# Side-chain swaps in a minibinder against thymidylate kinase

Target, thymidylate kinase from an unclassified Synechococcus: MPGRFLVAEGIDGSGKSSQVERLGHWLPRSGLMPADAKLLVTREPGGTLLGEQLCPILLNSGLTLHSRTELLLFAADRAQHVETRIRPALREGHWVLSDRFSGSTVAYQGYGRGCDLELIHTLEQVATGGLTPDLTLWFDLPPQQARARKPPSQQDRFEGAGSDFTERVAHGFRTLAMERGWWRIPAGEPLAAVEAAVQAACRSTFVD

Starting minibinder, 71 residues: MTKFEKIEKKAEELLKSSKDEANKRILKIILIAFKVFNDEEIVKQLMKILAKAFKNDEDEELRELFEEVLS

In silico complex, binder last:
Amino acid sequence: MPGRFLVAEGIDGSGKSSQVERLGHWLPRSGLMPADAKLLVTREPGGTLLGEQLCPILLNSGLTLHSRTELLLFAADRAQHVETRIRPALREGHWVLSDRFSGSTVAYQGYGRGCDLELIHTLEQVATGGLTPDLTLWFDLPPQQARARKPPSQQDRFEGAGSDFTERVAHGFRTLAMERGWWRIPAGEPLAAVEAAVQAACRSTFVD
Amino acid sequence: MTKFEKIEKKAEELLKSSKDEANKRILKIILIAFKVFNDEEIVKQLMKILAKAFKNDEDEELRELFEEVLS
């Protein structure tokens, strides 16, 4: 039996990475995974050696990149990640939990930055080879709450434009979640409630 | 042929012959770059970024392509 592929998506500041860490510890002990299956916890960008070389370029705001250059680098990172880490683990019956996947490019580069959605979709298909998650957890955090979490000094840097950008990205994730049937996680709730919602989504998806 | 036309042709040849799925997807992405950019300088910048990221990579199939980019 091939393994299962889980993805966490959501805006920055949603607590997603913390919940991915918690899920990474809980899922192997949950009874949902086959006894001989292992869980690979990974991320995008940066889930491979190539990805680690691309991370400083993609994530360092000090570099000016043409928007299409940025898209192609994310797609290259994803293509390597899928074919050298994700698919091999899945073929061996291991489960994979990725912190971000192709939905992040649609939300951030597409809805956020206004890049061509048709090009993004083409790159998604090429990079993933049609691989889709068995479960995508959408960490739904209202943009107003995301802004309130930022320090005052950083709020000046993102004033106006940053607010509109975060709202467009949040809208992008919501649209994807509705289109693709992602599981909504109420990320604005207390930590224990968020964690319980994640565990419930896994039980609902993977219990026979 | 220009340097860029040689690089594009080499990528096409490698795509046809490659048996490595990761390499084939990288090559497809490179070839999409030649289609979506009208400006040779932008494609050159993208290719230099990829070539540097593959520097010291032991993947011999793509190494020759990226060495031509950097030369």

The site was mostly helical. Target Leu72, Leu73, Ala75 and Ala76 formed a nonpolar surface with Leu119, Leu123 and Val126, while His66, Arg68, Thr69 and Glu83 offered polar groups. The binder met it with helices 2 and 3 and the loop between them.

All structures and outcomes described here were computed, and none was measured. Each variant carried swaps in the binder and was compared with the reference, the best design up to that point.

## 1. Binder positions 28, 36 and 50

Swapping lysine 28 to threonine, valine 36 to leucine and leucine 50 to valine was expected to make binding much weaker. In the starting design, Lys28 had rested against target Val126, the Val36 backbone had hydrogen-bonded to target Arg68, and binder Leu50 had met target Leu73. The variant could not be placed reliably, and no single swap could be blamed.

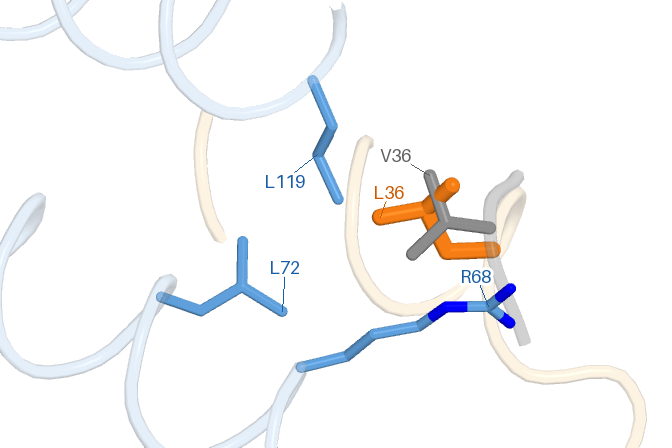
Valine 36 (gray) to leucine (orange), overlaid on the reference pose, with target Arg68, Leu72 and Leu119 in blue. Dashes in these pictures mark polar contacts in a single prediction; only those that persist from model to model count as bonds in the text.

## 2. Binder positions 29 and 46

Changing isoleucine 29 to phenylalanine and leucine 46 to valine was predicted to reduce affinity sharply. Ile29 had contacted target Leu72 and Ala75, and Leu46 target Thr69, Leu72 and Leu73. No dependable complex emerged, perhaps because one swap crowded the interface or the other left a gap.

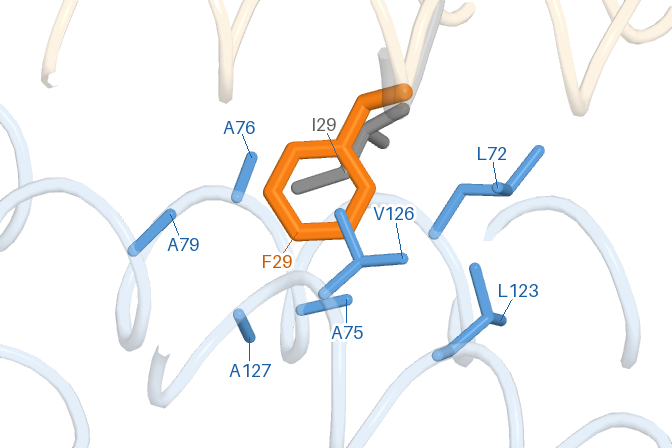
Isoleucine 29 to phenylalanine, among target Leu72, Ala75 and Leu123.

## 3. Binder position 25

Arginine 25 to glutamate greatly weakened modelled binding. The arginine had formed a salt bridge with target Glu83 and a hydrogen bond to the backbone of target Val126, despite lying near target Arg87. The variant's placement was uncertain, but glutamate could supply neither interaction and would probably repel Glu83.

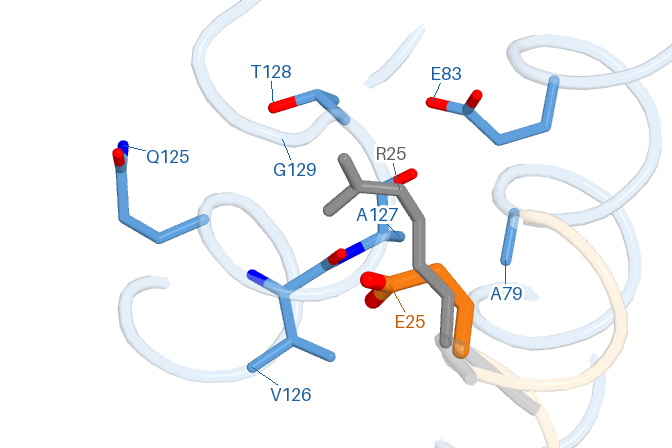
Arginine 25 to glutamate, overlaid on the reference pose beside target Glu83 and Val126.

## 4. Binder positions 42, 45 and 46

The variant with isoleucine 42 to valine, glutamine 45 to glutamate and leucine 46 to phenylalanine was a far stronger predicted binder and became the reference. Gln45 had lacked a stable contact, whereas Glu45 lay against target Leu65 and Thr69 and hydrogen-bonded to Thr69 and the His66 backbone. Val42 touched target Arg68 as well as His66, and Phe46 covered target Leu72 and Leu73 without reaching Thr69.

Binder Ile29 and Leu50 lost their packing against target Leu72 and Leu73, respectively. The carboxylate, a good hydrogen-bond acceptor, may have anchored helix 3, although the gain could not be divided among the swaps.

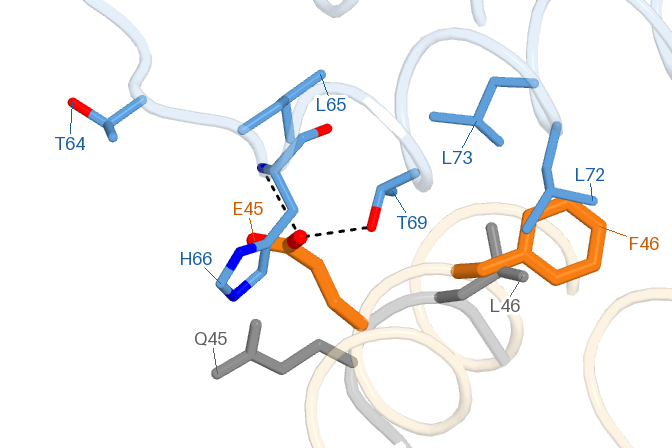
Glutamine 45 to glutamate and leucine 46 to phenylalanine, with target Leu65, His66, Thr69, Leu72 and Leu73.

## 5. Binder positions 32, 41 and 42

Isoleucine 32 to threonine, glutamate 41 to alanine and valine 42 to isoleucine amounted to a large predicted setback. Thr32 still met target Leu123, Ile42 retained target His66 and Arg68, and Ala41 gave up only a marginal contact with His66. However, binder Glu45 lost target Leu65 and its bond to the His66 backbone. That loss, or polar threonine against a leucine, may have been responsible.

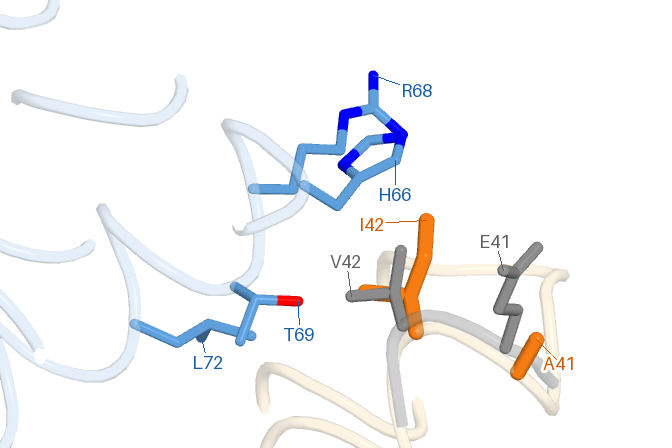
Valine 42 to isoleucine and glutamate 41 to alanine, near target His66 and Arg68.

## 6. Binder positions 37 and 49

There was reason to expect much weaker binding from phenylalanine 37 to tryptophan with isoleucine 49 to valine. Trp37 kept target Arg68, Leu72 and Leu119 and added Leu71, while Val49 kept target Ile57 and Leu73. These contacts did not explain the decline.

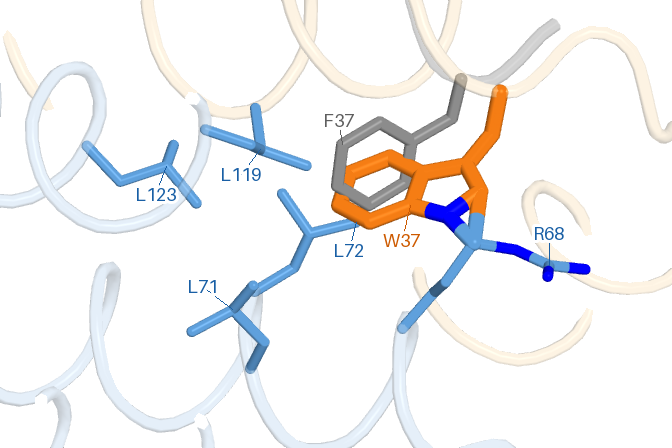
Phenylalanine 37 to tryptophan, with target Arg68, Leu71, Leu72 and Leu119.

## 7. Binder positions 29 and 53

Isoleucine 29 to valine with alanine 53 to asparagine was predicted to lower affinity greatly. Ile29 had sat against target Ala75 and Leu123, and Ala53 against target Leu54. No convincing bound arrangement was found. Shortening one side chain or making the other polar could have spoiled this nonpolar packing.

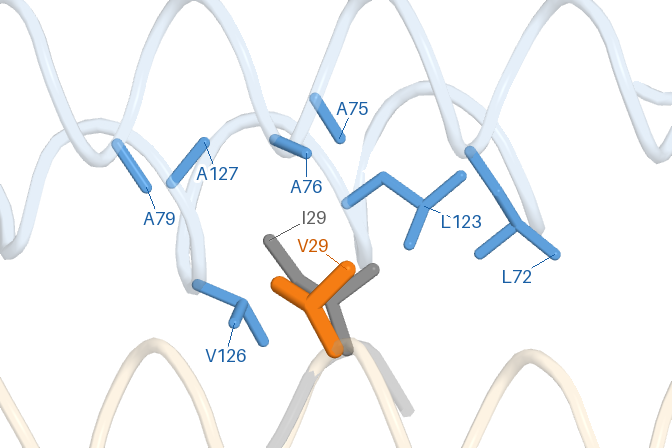
Isoleucine 29 to valine, near target Ala75 and Leu123.

## 8. Binder position 26

Isoleucine 26 to threonine severely weakened computed binding. Packing against target Ala76 gave way to a hydrogen bond with target Gln80. Because polar groups must shed water to pair, the new bond probably failed to repay the lost hydrophobic contact.

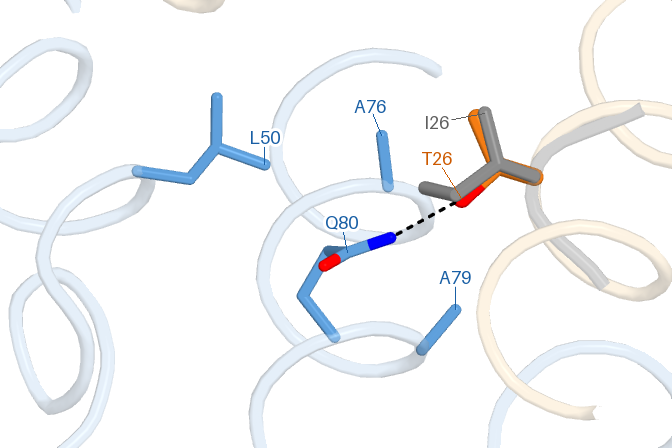
Isoleucine 26 to threonine, beside target Ala76 and Gln80.

## 9. Binder positions 29 and 36

With isoleucine 29 to leucine and valine 36 to arginine, the design was a stronger predicted binder and became the reference. Leu29 kept target Ala75 and exchanged Leu123 for Ala76 and Val126. Position 36 stayed peripheral, grazing target Thr122 instead of Leu119. The contacts did not reveal which swap helped.

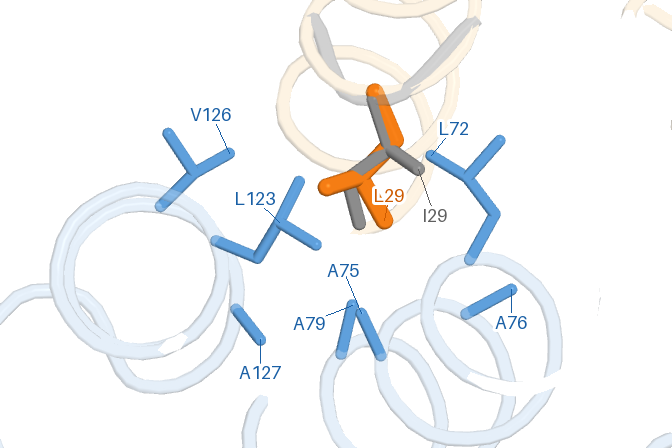
Isoleucine 29 to leucine, among target Ala75, Ala76, Leu123 and Val126.

## 10. Binder positions 21, 29 and 46

The prediction for glutamate 21 to histidine, leucine 29 to glutamate and phenylalanine 46 to leucine was a major setback. Glu21 had touched target Glu83, Leu29 the nonpolar patch around target Ala75, and Phe46 target Leu72 and Leu73. The variant had no trustworthy placement. Burying a charge at position 29 was a plausible cause, though it was not tested alone.

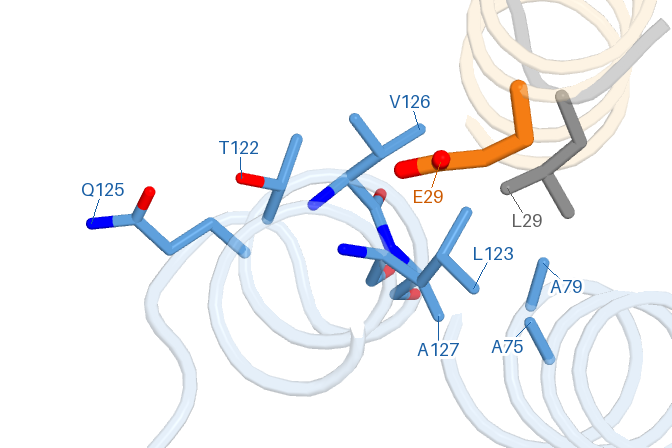
Leucine 29 to glutamate, overlaid on the reference pose near target Ala75, Leu123 and Val126.

## 11. Binder position 29

Returning leucine 29 to isoleucine was expected to strengthen binding, and this variant became the reference. Ile29 held target Ala75 and traded Ala76 and Val126 for Leu123 and Ala127. Binder Ile32 also gained target Val126, and binder Phe37 gained target Leu123, suggesting that isoleucine's branching fitted this surface better.

The design now differed from variant 4 only by Arg36. The arginine therefore appeared to account for the gain in variant 9, though its faint contacts did not show why.

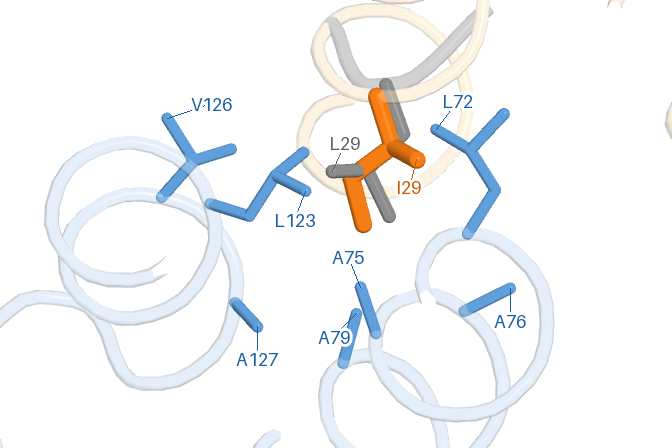
Leucine 29 to isoleucine, among target Ala75, Leu123 and Ala127.

## 12. Binder positions 25, 37 and 57

Arginine 25 to leucine, phenylalanine 37 to tyrosine and aspartate 57 to serine were together predicted to reduce affinity steeply. Leu25 touched target Ala79 and Glu83 but lacked the salt bridge and the bond to target Val126. Tyr37 lost target Leu123 and the backbone hydrogen bond to target Arg68. Neither residue at position 57 made lasting contact. New interactions between binder Asn56 and target Gln53 apparently did not compensate.

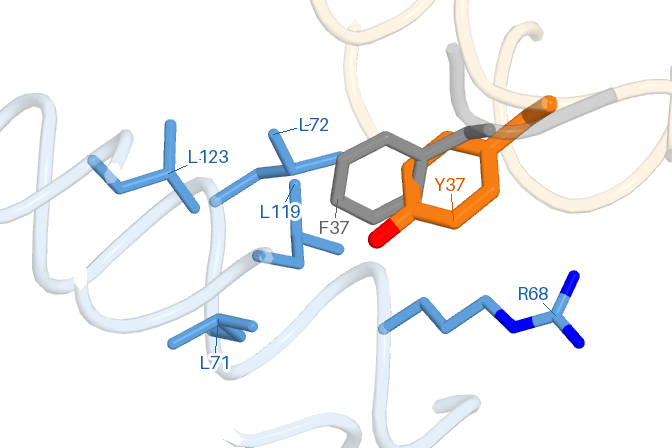
Phenylalanine 37 to tyrosine, with target Arg68, Leu72, Leu119 and Leu123.

## 13. Binder positions 46 and 49

Phenylalanine 46 to isoleucine with isoleucine 49 to phenylalanine greatly weakened predicted binding. Ile46 kept target Leu72 but exchanged Leu73 for Thr69, and Phe49 added target Leu65 and Thr69 to Ile57 and Leu73. Binder Ile29 and Leu50 gained contacts, while Ile32 lost target Val126 and Phe37 lost target Leu123. Moving the ring one helical turn may have seated the binder less favorably.

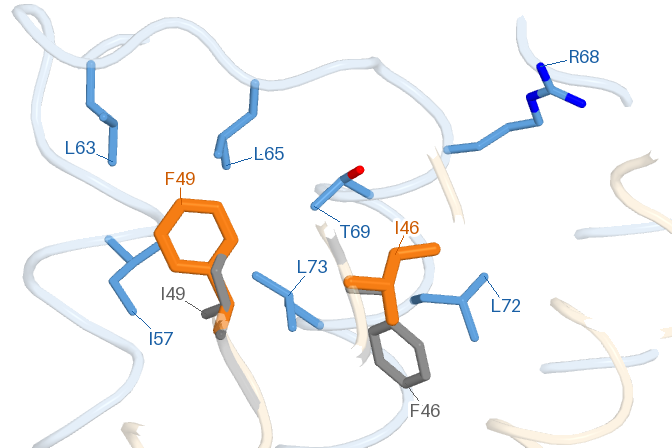
Isoleucine 49 to phenylalanine and phenylalanine 46 to isoleucine, with target Ile57, Leu65, Thr69, Leu72 and Leu73.

## 14. Binder positions 20, 36 and 37

The variant with aspartate 20 to asparagine, arginine 36 to asparagine and phenylalanine 37 to leucine was a weaker predicted binder than the reference. Position 20 had no persistent partner either way, and Asn36 lost the arginine's glancing contacts. Leu37 retained target Arg68, Leu72 and Leu119, but not Leu123 or the backbone bond to Arg68. Binder Ile32 and Glu45 also lost target Val126 and Leu65, respectively. The smaller side chains may have loosened the fit.

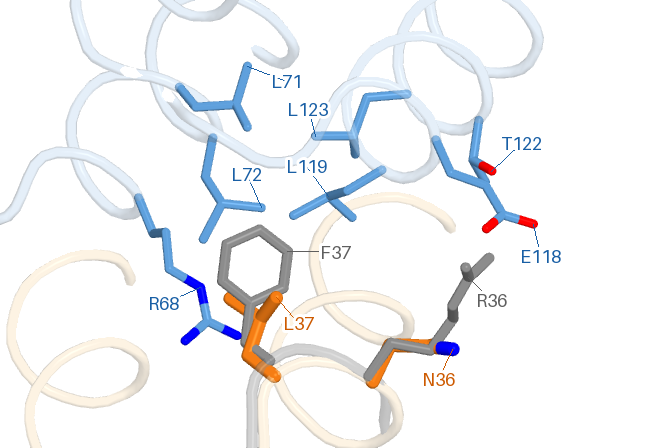
Phenylalanine 37 to leucine and arginine 36 to asparagine, near target Arg68, Leu119, Thr122 and Leu123.

## 15. Binder positions 36 and 50

Arginine 36 to glutamine with leucine 50 to aspartate was a large computed setback. Arg36 had only brushed target Arg68, Leu119 and Thr122, as binder Leu50 had target Leu50, Leu73 and Ala76. No reliable complex was obtained. Aspartate may have been costly beside that nonpolar surface or destabilized helix 3, but its effect was not isolated.

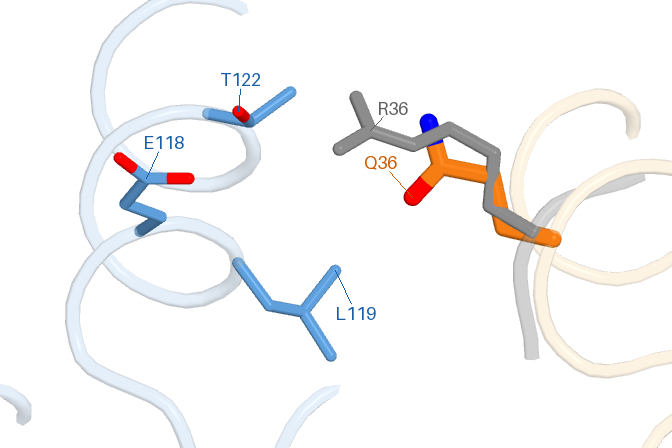
Arginine 36 to glutamine, near target Glu118, Leu119 and Thr122.

## The resulting design and the target's preferences

The best design overall was variant 11: MTKFEKIEKKAEELLKSSKDEANKRILKIILIAFKRFNDEEVVKEFMKILAKAFKNDEDEELRELFEEVLS

It carried valine 36 to arginine, isoleucine 42 to valine, glutamine 45 to glutamate and leucine 46 to phenylalanine. Its interface was modelled with confidence, and its predicted binding far exceeded that of the starting design.

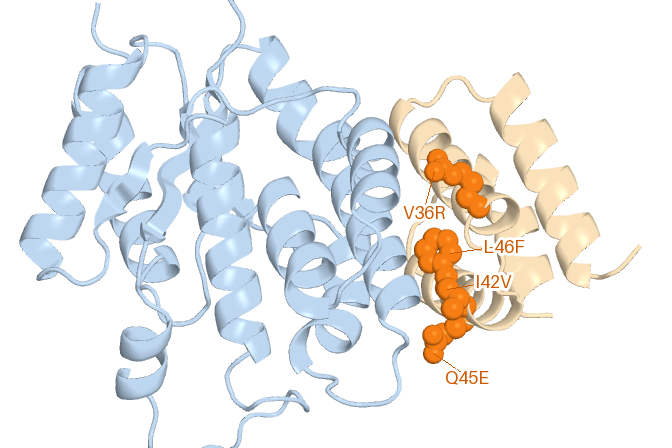
The final complex, with the target pale blue, the binder pale orange and the swapped side chains as orange spheres.

On binder helix 2, the predictions favored Arg25 pairing with target Glu83, followed by isoleucines at 26, 29 and 32 over target Ala75, Ala76, Leu123 and Val126, and a peripheral arginine at 36. Single swaps supported the choices at 25, 26 and 29. Evidence for the loop and helix 3 came from combined swaps. It favored Phe37 against target Arg68 and the nearby leucines, Val42 beside target His66, Glu45 accepting hydrogen bonds from target His66 and Thr69, and Phe46 and Ile49 over target Leu73.

The predictions argued against reversing the charge at binder position 25 or making position 26 polar. Less directly, they disfavored polar residues at 29, 32, 50 and 53, replacing Phe37, and moving the ring from 46 to 49. Nonpolar side chains of matching shape, supported by well-placed polar interactions, fared better than designs that simply touched more of the target.